Researcher: The binder covers a surface of loops, strands and one helix, rich in proline, alanine and glycine, on a cupin domain-containing protein.

The target sequence is: MRSFDFSPSGPAPRDGASEGGEKAVALEALWFLNTRVEIRRPSADGADGVSIAEHRMPFGDSAPLHVHEREAEIFHLLEGEMRFRVGETETLARPGDTLVAPPGVPHTFRVESAKGARCLVITPGPDFEGLIRAAARPAEGPGLPPACAPTADQIEALGALALANRIELLGPPM

The starting minibinder, 79 residues long, is: MTEKKIFAIAIGFAVNNLRIAIEYLKNLKELSEEEIKELKEKIKEIEKYVEYIKKNYKGFEELIELLEKYKKEFLELTK

This is the structural model for those sequences.
């Protein structure tokens, strides 16, 4: 499977309406690796630059070890359990917990709850959102993407897209 | 990005996919024959990366052991 062949350049179309309203509201729903990302507030929508996205992930999913040059990455758990490694600290996060990966600090996570996890990811600027938009494709339905198994070439391309957004991939998922 | 890093990340994504597939097979029962076949084919590709890493580098023993653990479980569940 080659996820980058289908990366979107803009907001994903919706299935006629947002999940929560009578009136259609434009929601950006993207499939980024094994994650469904719904961009709730694009960084560009406010002068503050703050990006807010909702992430849904399957059991066992884990991000490559990575570091953000200039952005804190804030995780707020909504459902499930996620094990975070932030620098040398490992924490099991549950619904209601908030974790921060500071800029310059390598981090990763693994979803450890059988039904998957859902969290908000909040960043003070556009960098992580930019990586998502560059590497994702429009969601082709209301659920999670098919399991993503990138090739070596696709991983190299992902690394280049990450660097273009001031994020460095440092090693494998946990 | 170095070839070593690329292969290690590829192996790690394969571990992710195996964990996901095993969960579906054991608890959700929602994995198609086509998805099983695709993952088996991907495992064969990943074995080449594993062989290369084992021959040329140290420090990846834990990652490779993790892959072997989930690979074995997946293949048993899909006999």
């Amino acid at each position: 499977m080659r996820s980058f062949d289908f990366s979107p350049s803009g907001p994903a179309p919706r299935d006629g309406a947002s999940e929560g309203g009578e009136k259609a509201v434009a929601l950006e729903a993207l499939w980024f690796l094994n994650t469904r990302v719904e961009i709730r507030r694009p960084s560009a929508d406010g002068a503050d630059g703050v990006s807010i996205a909702e992430h849904r992930m399957p059991f066992g999913d884990s991000a490559p070890l990575h570091v953000h040059e200039r952005e804190a990455e804030i995780f707020h758990l909504l459902e499930g359990e996620m094990r975070f490694r932030v620098g040398e600290t490992e924490t099991l996060a549950r619904p209601g917990d908030t974790l921060v990966a500071p800029p310059g600090v390598p981090h990763t996570f693994r979803v450890e709850s059988a039904k998957g996890a859902r969290c908000l990811v909040i960043t003070p600027g556009p960098d992580f959102e930019g990586l998502i938009r560059a590497a994702a494709r429009p969601a082709e339905g209301p659920g999670l993407p098919p399991a993503c198994a990138p090739t070596a070439d696709q991983i190299e391309a992902l690394g280049a897209l990450a660097l273009a957004n001031r994020i460095e991939l440092l090693g494998p998922p946990m | 990005m170095t070839e070593k890093k690329i292969f290690a990340i590829a192996i790690g994504f394969a571990v992710n996919n195996l964990r996901i597939a095993i969960e579906y097979l054991k608890n959700l029962k929602e994995l198609s024959e086509e998805e099983i076949k695709e993952l088996k084919e991907k495992i064969k590709e990943i074995e080449k990366y594993v062989e290369y890493i084992k021959k040329n580098y140290k420090g990846f023993e834990e990652l490779i052991e993790l892959l072997e653990k989930y690979k074995k479980e997946f293949l048993e569940l899909t006999k």

How does it sit there?

Modeller: Its first helix makes most of the contacts, running from target I155 and L169, past P64, to F59. Its second and third helices contribute a few more. All structures and outcomes here are computed predictions, with no experimental testing. The starting design is the current lead until a variant scores above it.

Researcher: What do F13W and I20F do in the first helix?

Modeller: The pair is predicted to be deleterious. W13 keeps the phenylalanine's contacts with target L33, P64 and P150 and adds I155 and L158, while F20 holds target P58 but loses N34. The extra bulk may fit less comfortably despite reaching further.

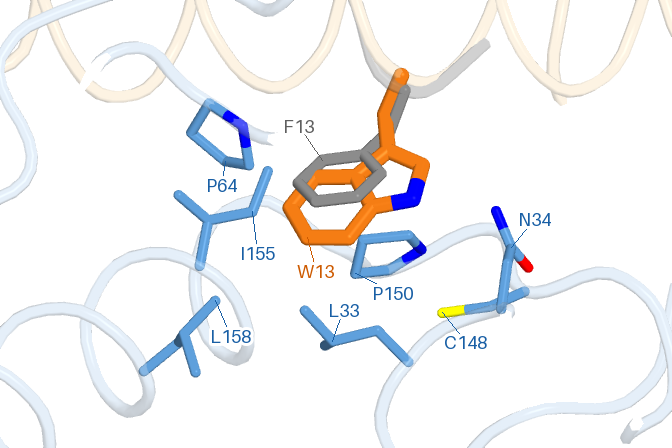
F13W near target P64, P150 and I155, with the old side chain gray, the new one orange and target residues blue. In every panel, a dashed line is a polar contact in that particular model; some don't hold up in repeat predictions, and the text doesn't count them.

Researcher: And R19K with I20G?

Modeller: That scores far below the current lead. R19 hydrogen-bonds to the backbone of target G60 and M174, whereas lysine rests against F59 without those bonds. Glycine gives up the isoleucine's packing on target N34 and P58. Either loss could matter.

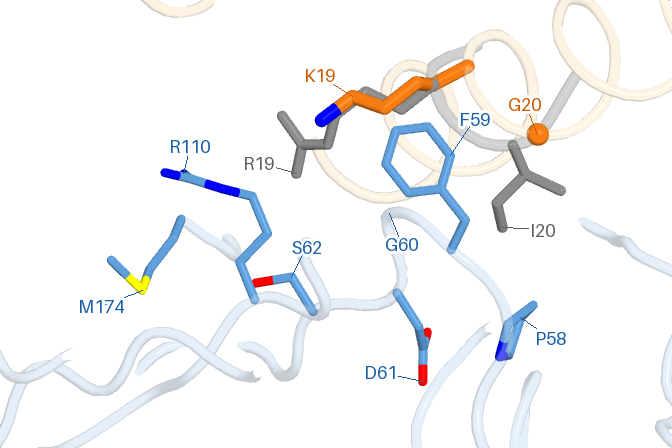
R19K and I20G beside target P58, F59, G60 and M174.

Researcher: What about E45M and Y49W, in the second helix?

Modeller: They are strongly disfavored by the calculation. Position 49 shifts from target A152 to T151, and methionine loses the glutamate's faint contact with T151. These small changes don't explain so large a drop.

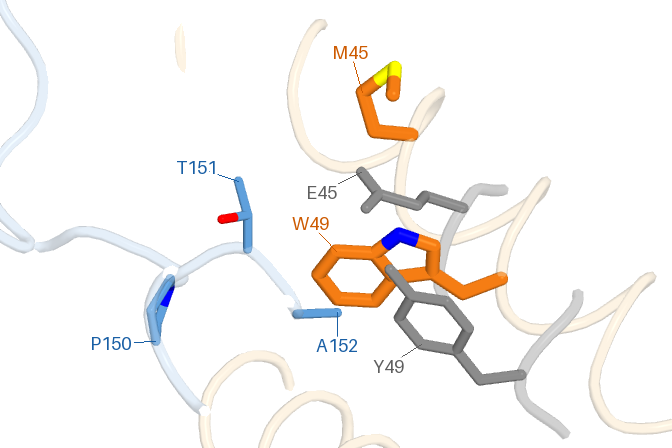
Y49W and E45M beside target P150, T151 and A152.

Researcher: How do F7S and E23K fare?

Modeller: The variant is predicted to bind much more weakly. Serine loses the ring's contact with target A152, lysine loses the glutamate's contact with target F59, and the binder sits differently. Loosening two distant points on the helix may let it shift.

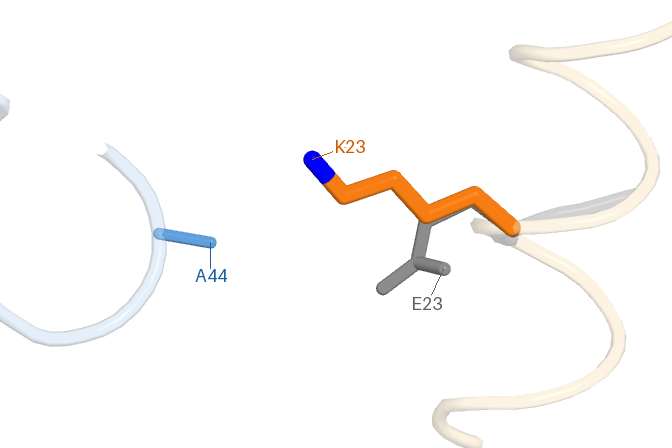
E23K near target A44, with the old binder overlaid on the new pose.

Researcher: Suppose A10I comes with R19E.

Modeller: That scores below the current lead. I10 gains target A152, and E19 forms a salt bridge with target R110, where arginine faces a like charge. However, the arginine's backbone hydrogen bonds disappear, as does binder L63's contact with target P172. Charge pairing apparently doesn't compensate.

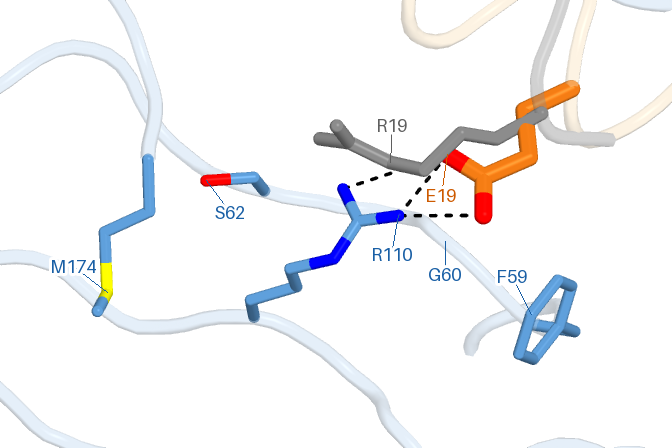
R19E among target F59, G60, R110 and M174.

Researcher: What happens with I9V and K42V?

Modeller: Binding is predicted to be weaker. The shorter V9 touches target P64 but no longer reaches L169. V42 stays against target A149, but its hydrocarbon side chain cannot keep the lysine's hydrogen bond. Binder K5 and R19 also lose bonds to the target backbone, so the cost may be distributed.

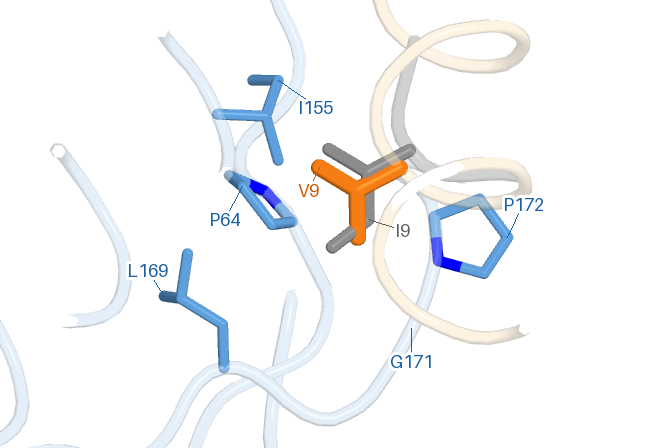
I9V among target P64, I155, L169 and G171.

Researcher: And I6L with E23Y?

Modeller: The pair is predicted to be neutral. Leucine covers target A152, I155 and E156 just as isoleucine does, consistent with their similar size and chemistry. Y23 keeps target F59 and adds packing and a backbone hydrogen bond at A114, without a net benefit.

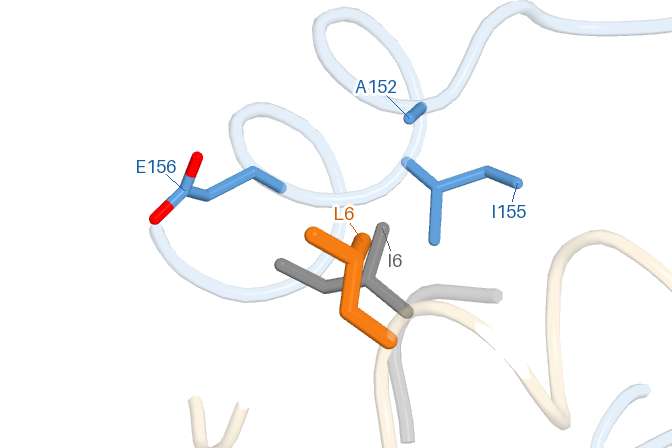
I6L beside target A152, I155 and E156.

Researcher: What do R19H and E23L give?

Modeller: They are predicted to be strongly deleterious. L23 retains target F59, but H19 makes no lasting contact. Histidine is probably too short to reach target G60 and M174 as arginine does, though this trial doesn't separate the mutations.

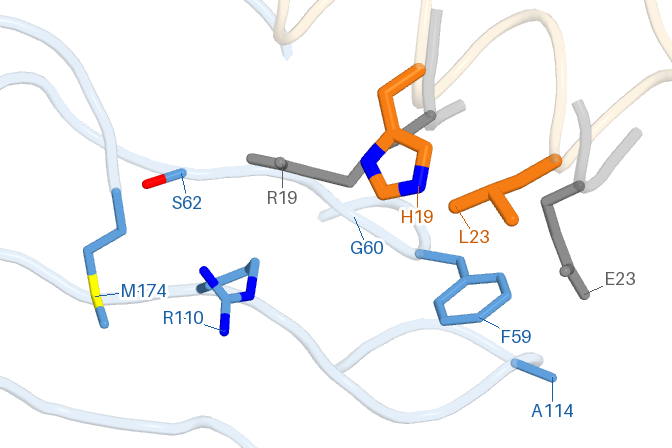
R19H and E23L near target F59, G60, A114 and M174.

Researcher: How about F7I and A10P?

Modeller: They score about level with the current lead. I7 lets go of target A152, while P10 settles against A152 and I155, the latter only grazed by alanine. Binder K5 loses its polar links to target E168 and L169. Proline usually strains a helix, but gains and losses may cancel here.

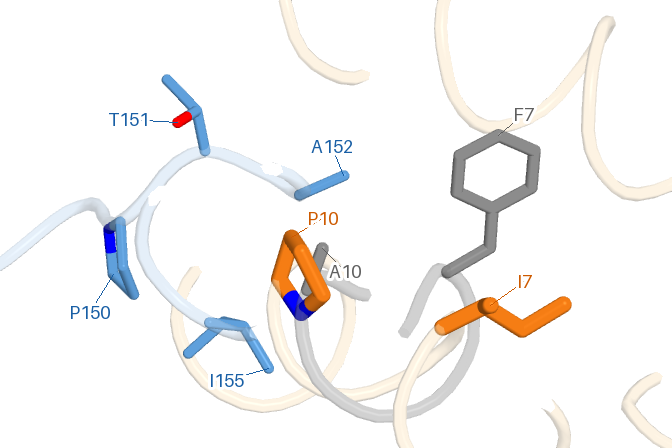
A10P and F7I beside target A152 and I155.

Researcher: What if E23K is paired with L63E, in the third helix?

Modeller: The calculation disfavors it. K23 keeps target F59 and adds A114, but E63 loses the leucine's contact with target P172, and binder R19 loses its bond to target M174. A charged side chain plausibly suits that nonpolar proline ring less well.

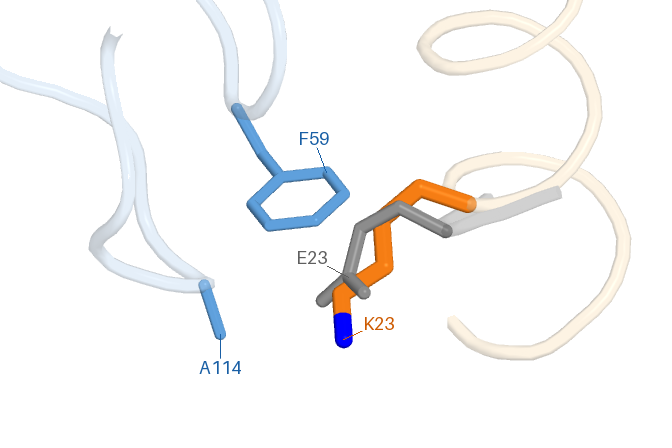
E23K beside target F59 and A114.

Researcher: And I6D with G12Y?

Modeller: That scores far below the current lead, and the binder cannot be placed reliably, so the new contacts are unknown. Aspartate would put a negative charge where isoleucine packs against target I155 and the acidic E156. Tyrosine might crowd target P172 and P173, which glycine just brushes.

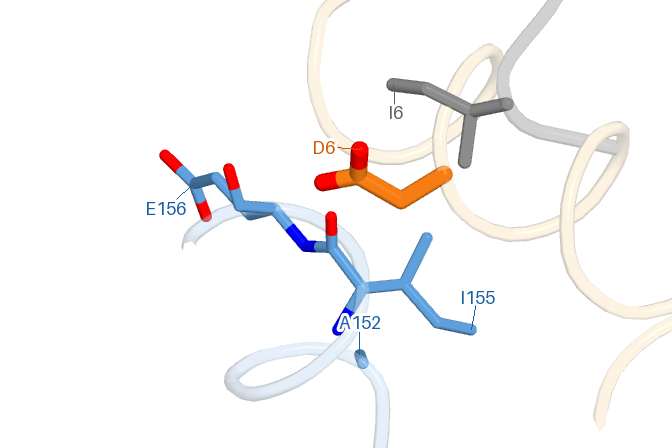
I6D with target A152, I155 and E156.

Researcher: What comes of A10Y and K42H?

Modeller: The pair is predicted to be beneficial, and this variant replaces the starting design as the current lead. Where alanine hardly reaches target I155, tyrosine lies against T151, A152 and I155. H42 gives up the lysine's hydrogen bond to target A149, and binder N16 switches its backbone partner from target S62 to G60. The ring's broader packing is the likelier source of the gain, although neither mutation appears alone.

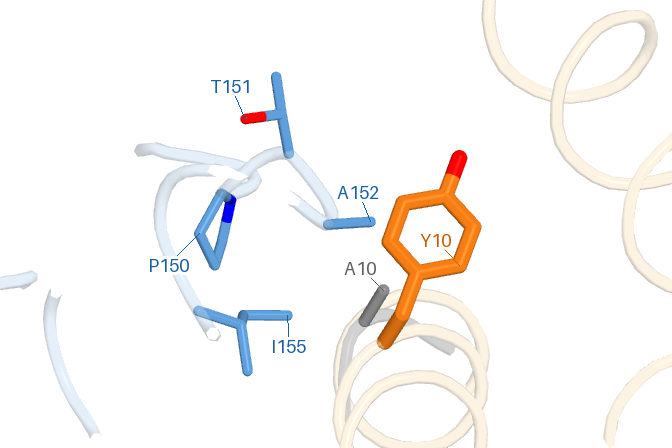
A10Y beside target P150, T151, A152 and I155.

Researcher: With those carried forward, what do N17F and L28F do?

Modeller: This variant is predicted to bind more tightly and becomes the current lead. N17 only skims target C148 and A149 in the preceding design, whereas F17 packs against both and A147. F28 reaches target F59 and A114, where leucine has no stable contact. Both rings cover largely nonpolar surface, so either or both could contribute.

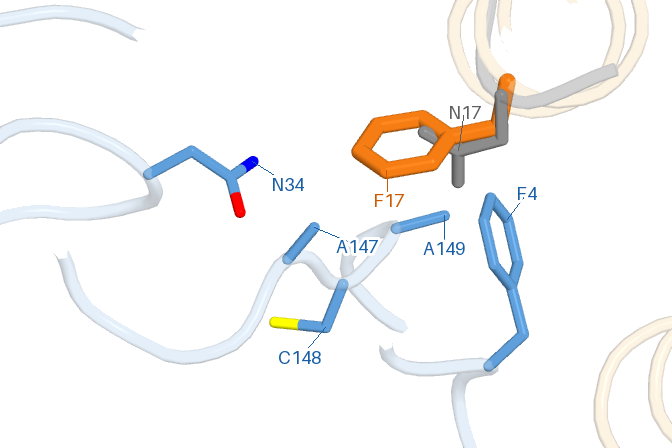
N17F beside target A147, C148 and A149.

Researcher: From there, what about F17S and Y24I?

Modeller: The calculation strongly disfavors them. Serine trades the ring's packing along target A147 to A149 for marginal contact, and I24 loses the tyrosine's light touch on target F59. This fits a need for bulk at position 17, though Y24I may share the blame.

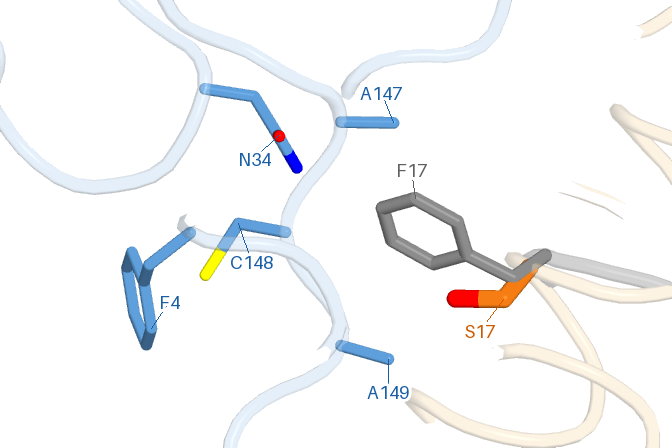
F17S near target N34, A147, C148 and A149.

Researcher: How do G12S and I20G compare?

Modeller: They score far below the current lead. S12 sits more firmly on target P173 than glycine does, but G20 loses the isoleucine's contact with target G60. Binder K5, Y10 and N16 lose interactions too. Both trials containing I20G fall sharply, perhaps because glycine removes packing and makes the helix more flexible.

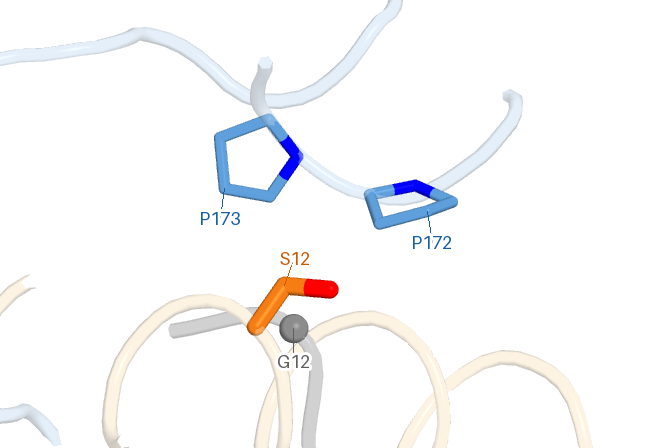
G12S beside target P172 and P173.

Researcher: And I20F with Y24V?

Modeller: Weaker binding is predicted. F20 leaves target G60 for F6, P58, F59 and A147, and V24 meets target F6 instead of grazing F59. Meanwhile binder N16 loses its bond to target G60, and binder F28 comes off target F59. The larger residue at position 20 may gain contacts at its neighbors' expense.

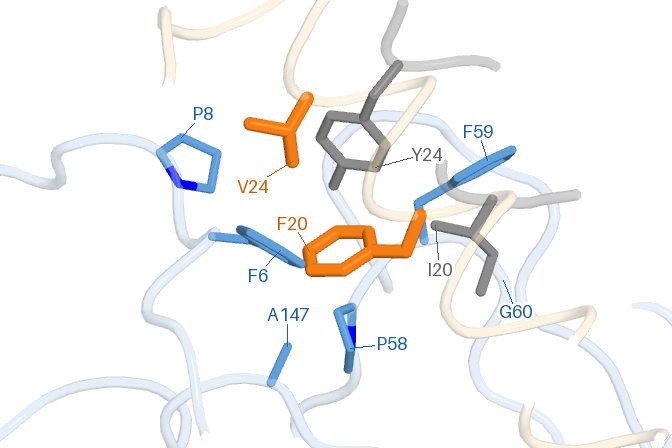
I20F and Y24V among target F6, P58, F59, G60 and A147.

Researcher: What is the effect of F13L and H42D?

Modeller: It is predicted to be deleterious. Leucine keeps target P150 and P173 and adds I155, but loses P64. D42 makes a salt bridge with target R2, which histidine scarcely meets, while binder K5 loses its bond to target L169. Aromatic rings pack well against prolines, which may be what leucine lacks.

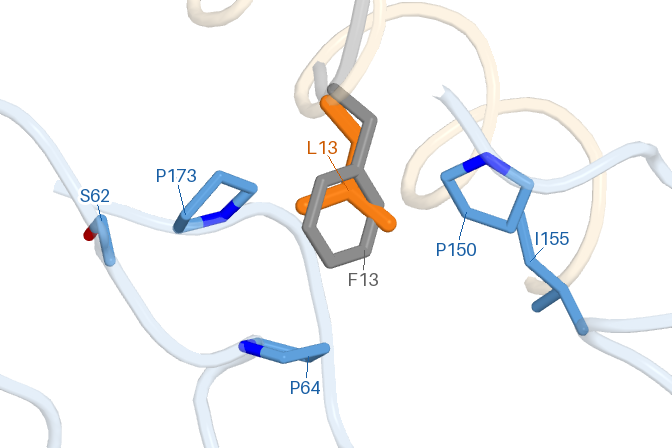
F13L among target P64, P150, I155 and P173.

Researcher: And K5R with E38D?

Modeller: They are predicted to be neutral, so the current lead stays. Arginine reproduces the lysine's salt bridge with target E168, backbone hydrogen bond to L169 and packing on L170. D38 touches target M1, where glutamate has no steady partner, to no evident advantage.

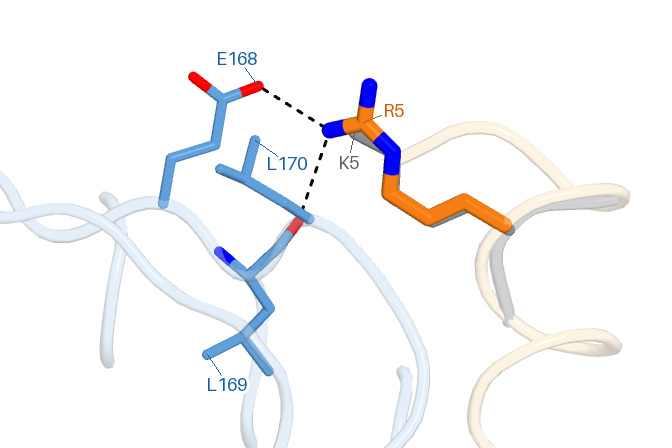
K5R beside target E168, L169 and L170.

Researcher: Which design comes out best overall?

Modeller: The one carrying A10Y, N17F, L28F and K42H. It scores far above the start, and its interface is predicted with confidence.

Its sequence is: MTEKKIFAIYIGFAVNFLRIAIEYLKNFKELSEEEIKELKEHIKEIEKYVEYIKKNYKGFEELIELLEKYKKEFLELTK

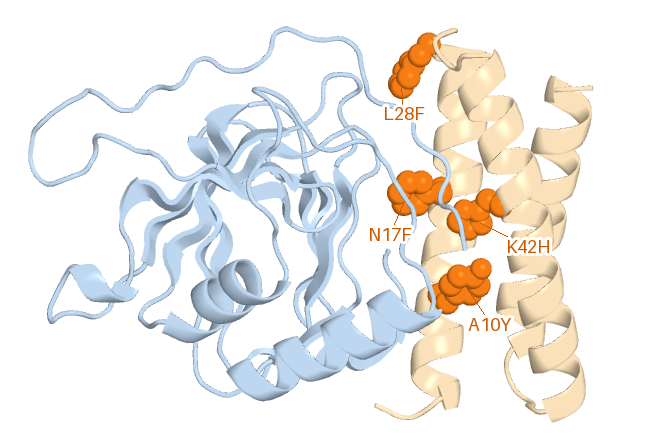
The whole complex, with the target pale blue, the binder pale orange and the side chains from A10Y, N17F, L28F and K42H as orange spheres.

Researcher: So what does this target want from a binder?

Modeller: The predictions favor a first helix with a broad nonpolar face. Aliphatic side chains at binder positions 6 and 9 cover target I155, and F13 lies among target P64, P150 and P173. Aromatic rings extend that face, with Y10 on target T151, A152 and I155, F17 along target A147 to A149, and F28 on target F59 and A114. A positive side chain at binder position 5, lysine or arginine, pairs with target E168, and binder N16 bonds to the target backbone.

They also favor keeping binder F13, R19 and I20, since every variant replacing one scores lower, although R19's hydrogen bonds are absent from the final model. Avoid glycine at position 20, and be wary of a small residue at 17, bulk at 12, or negative charge at 6 or 63. Because the mutations come in pairs, these preferences are inferences, and an added contact or salt bridge does not guarantee a better prediction.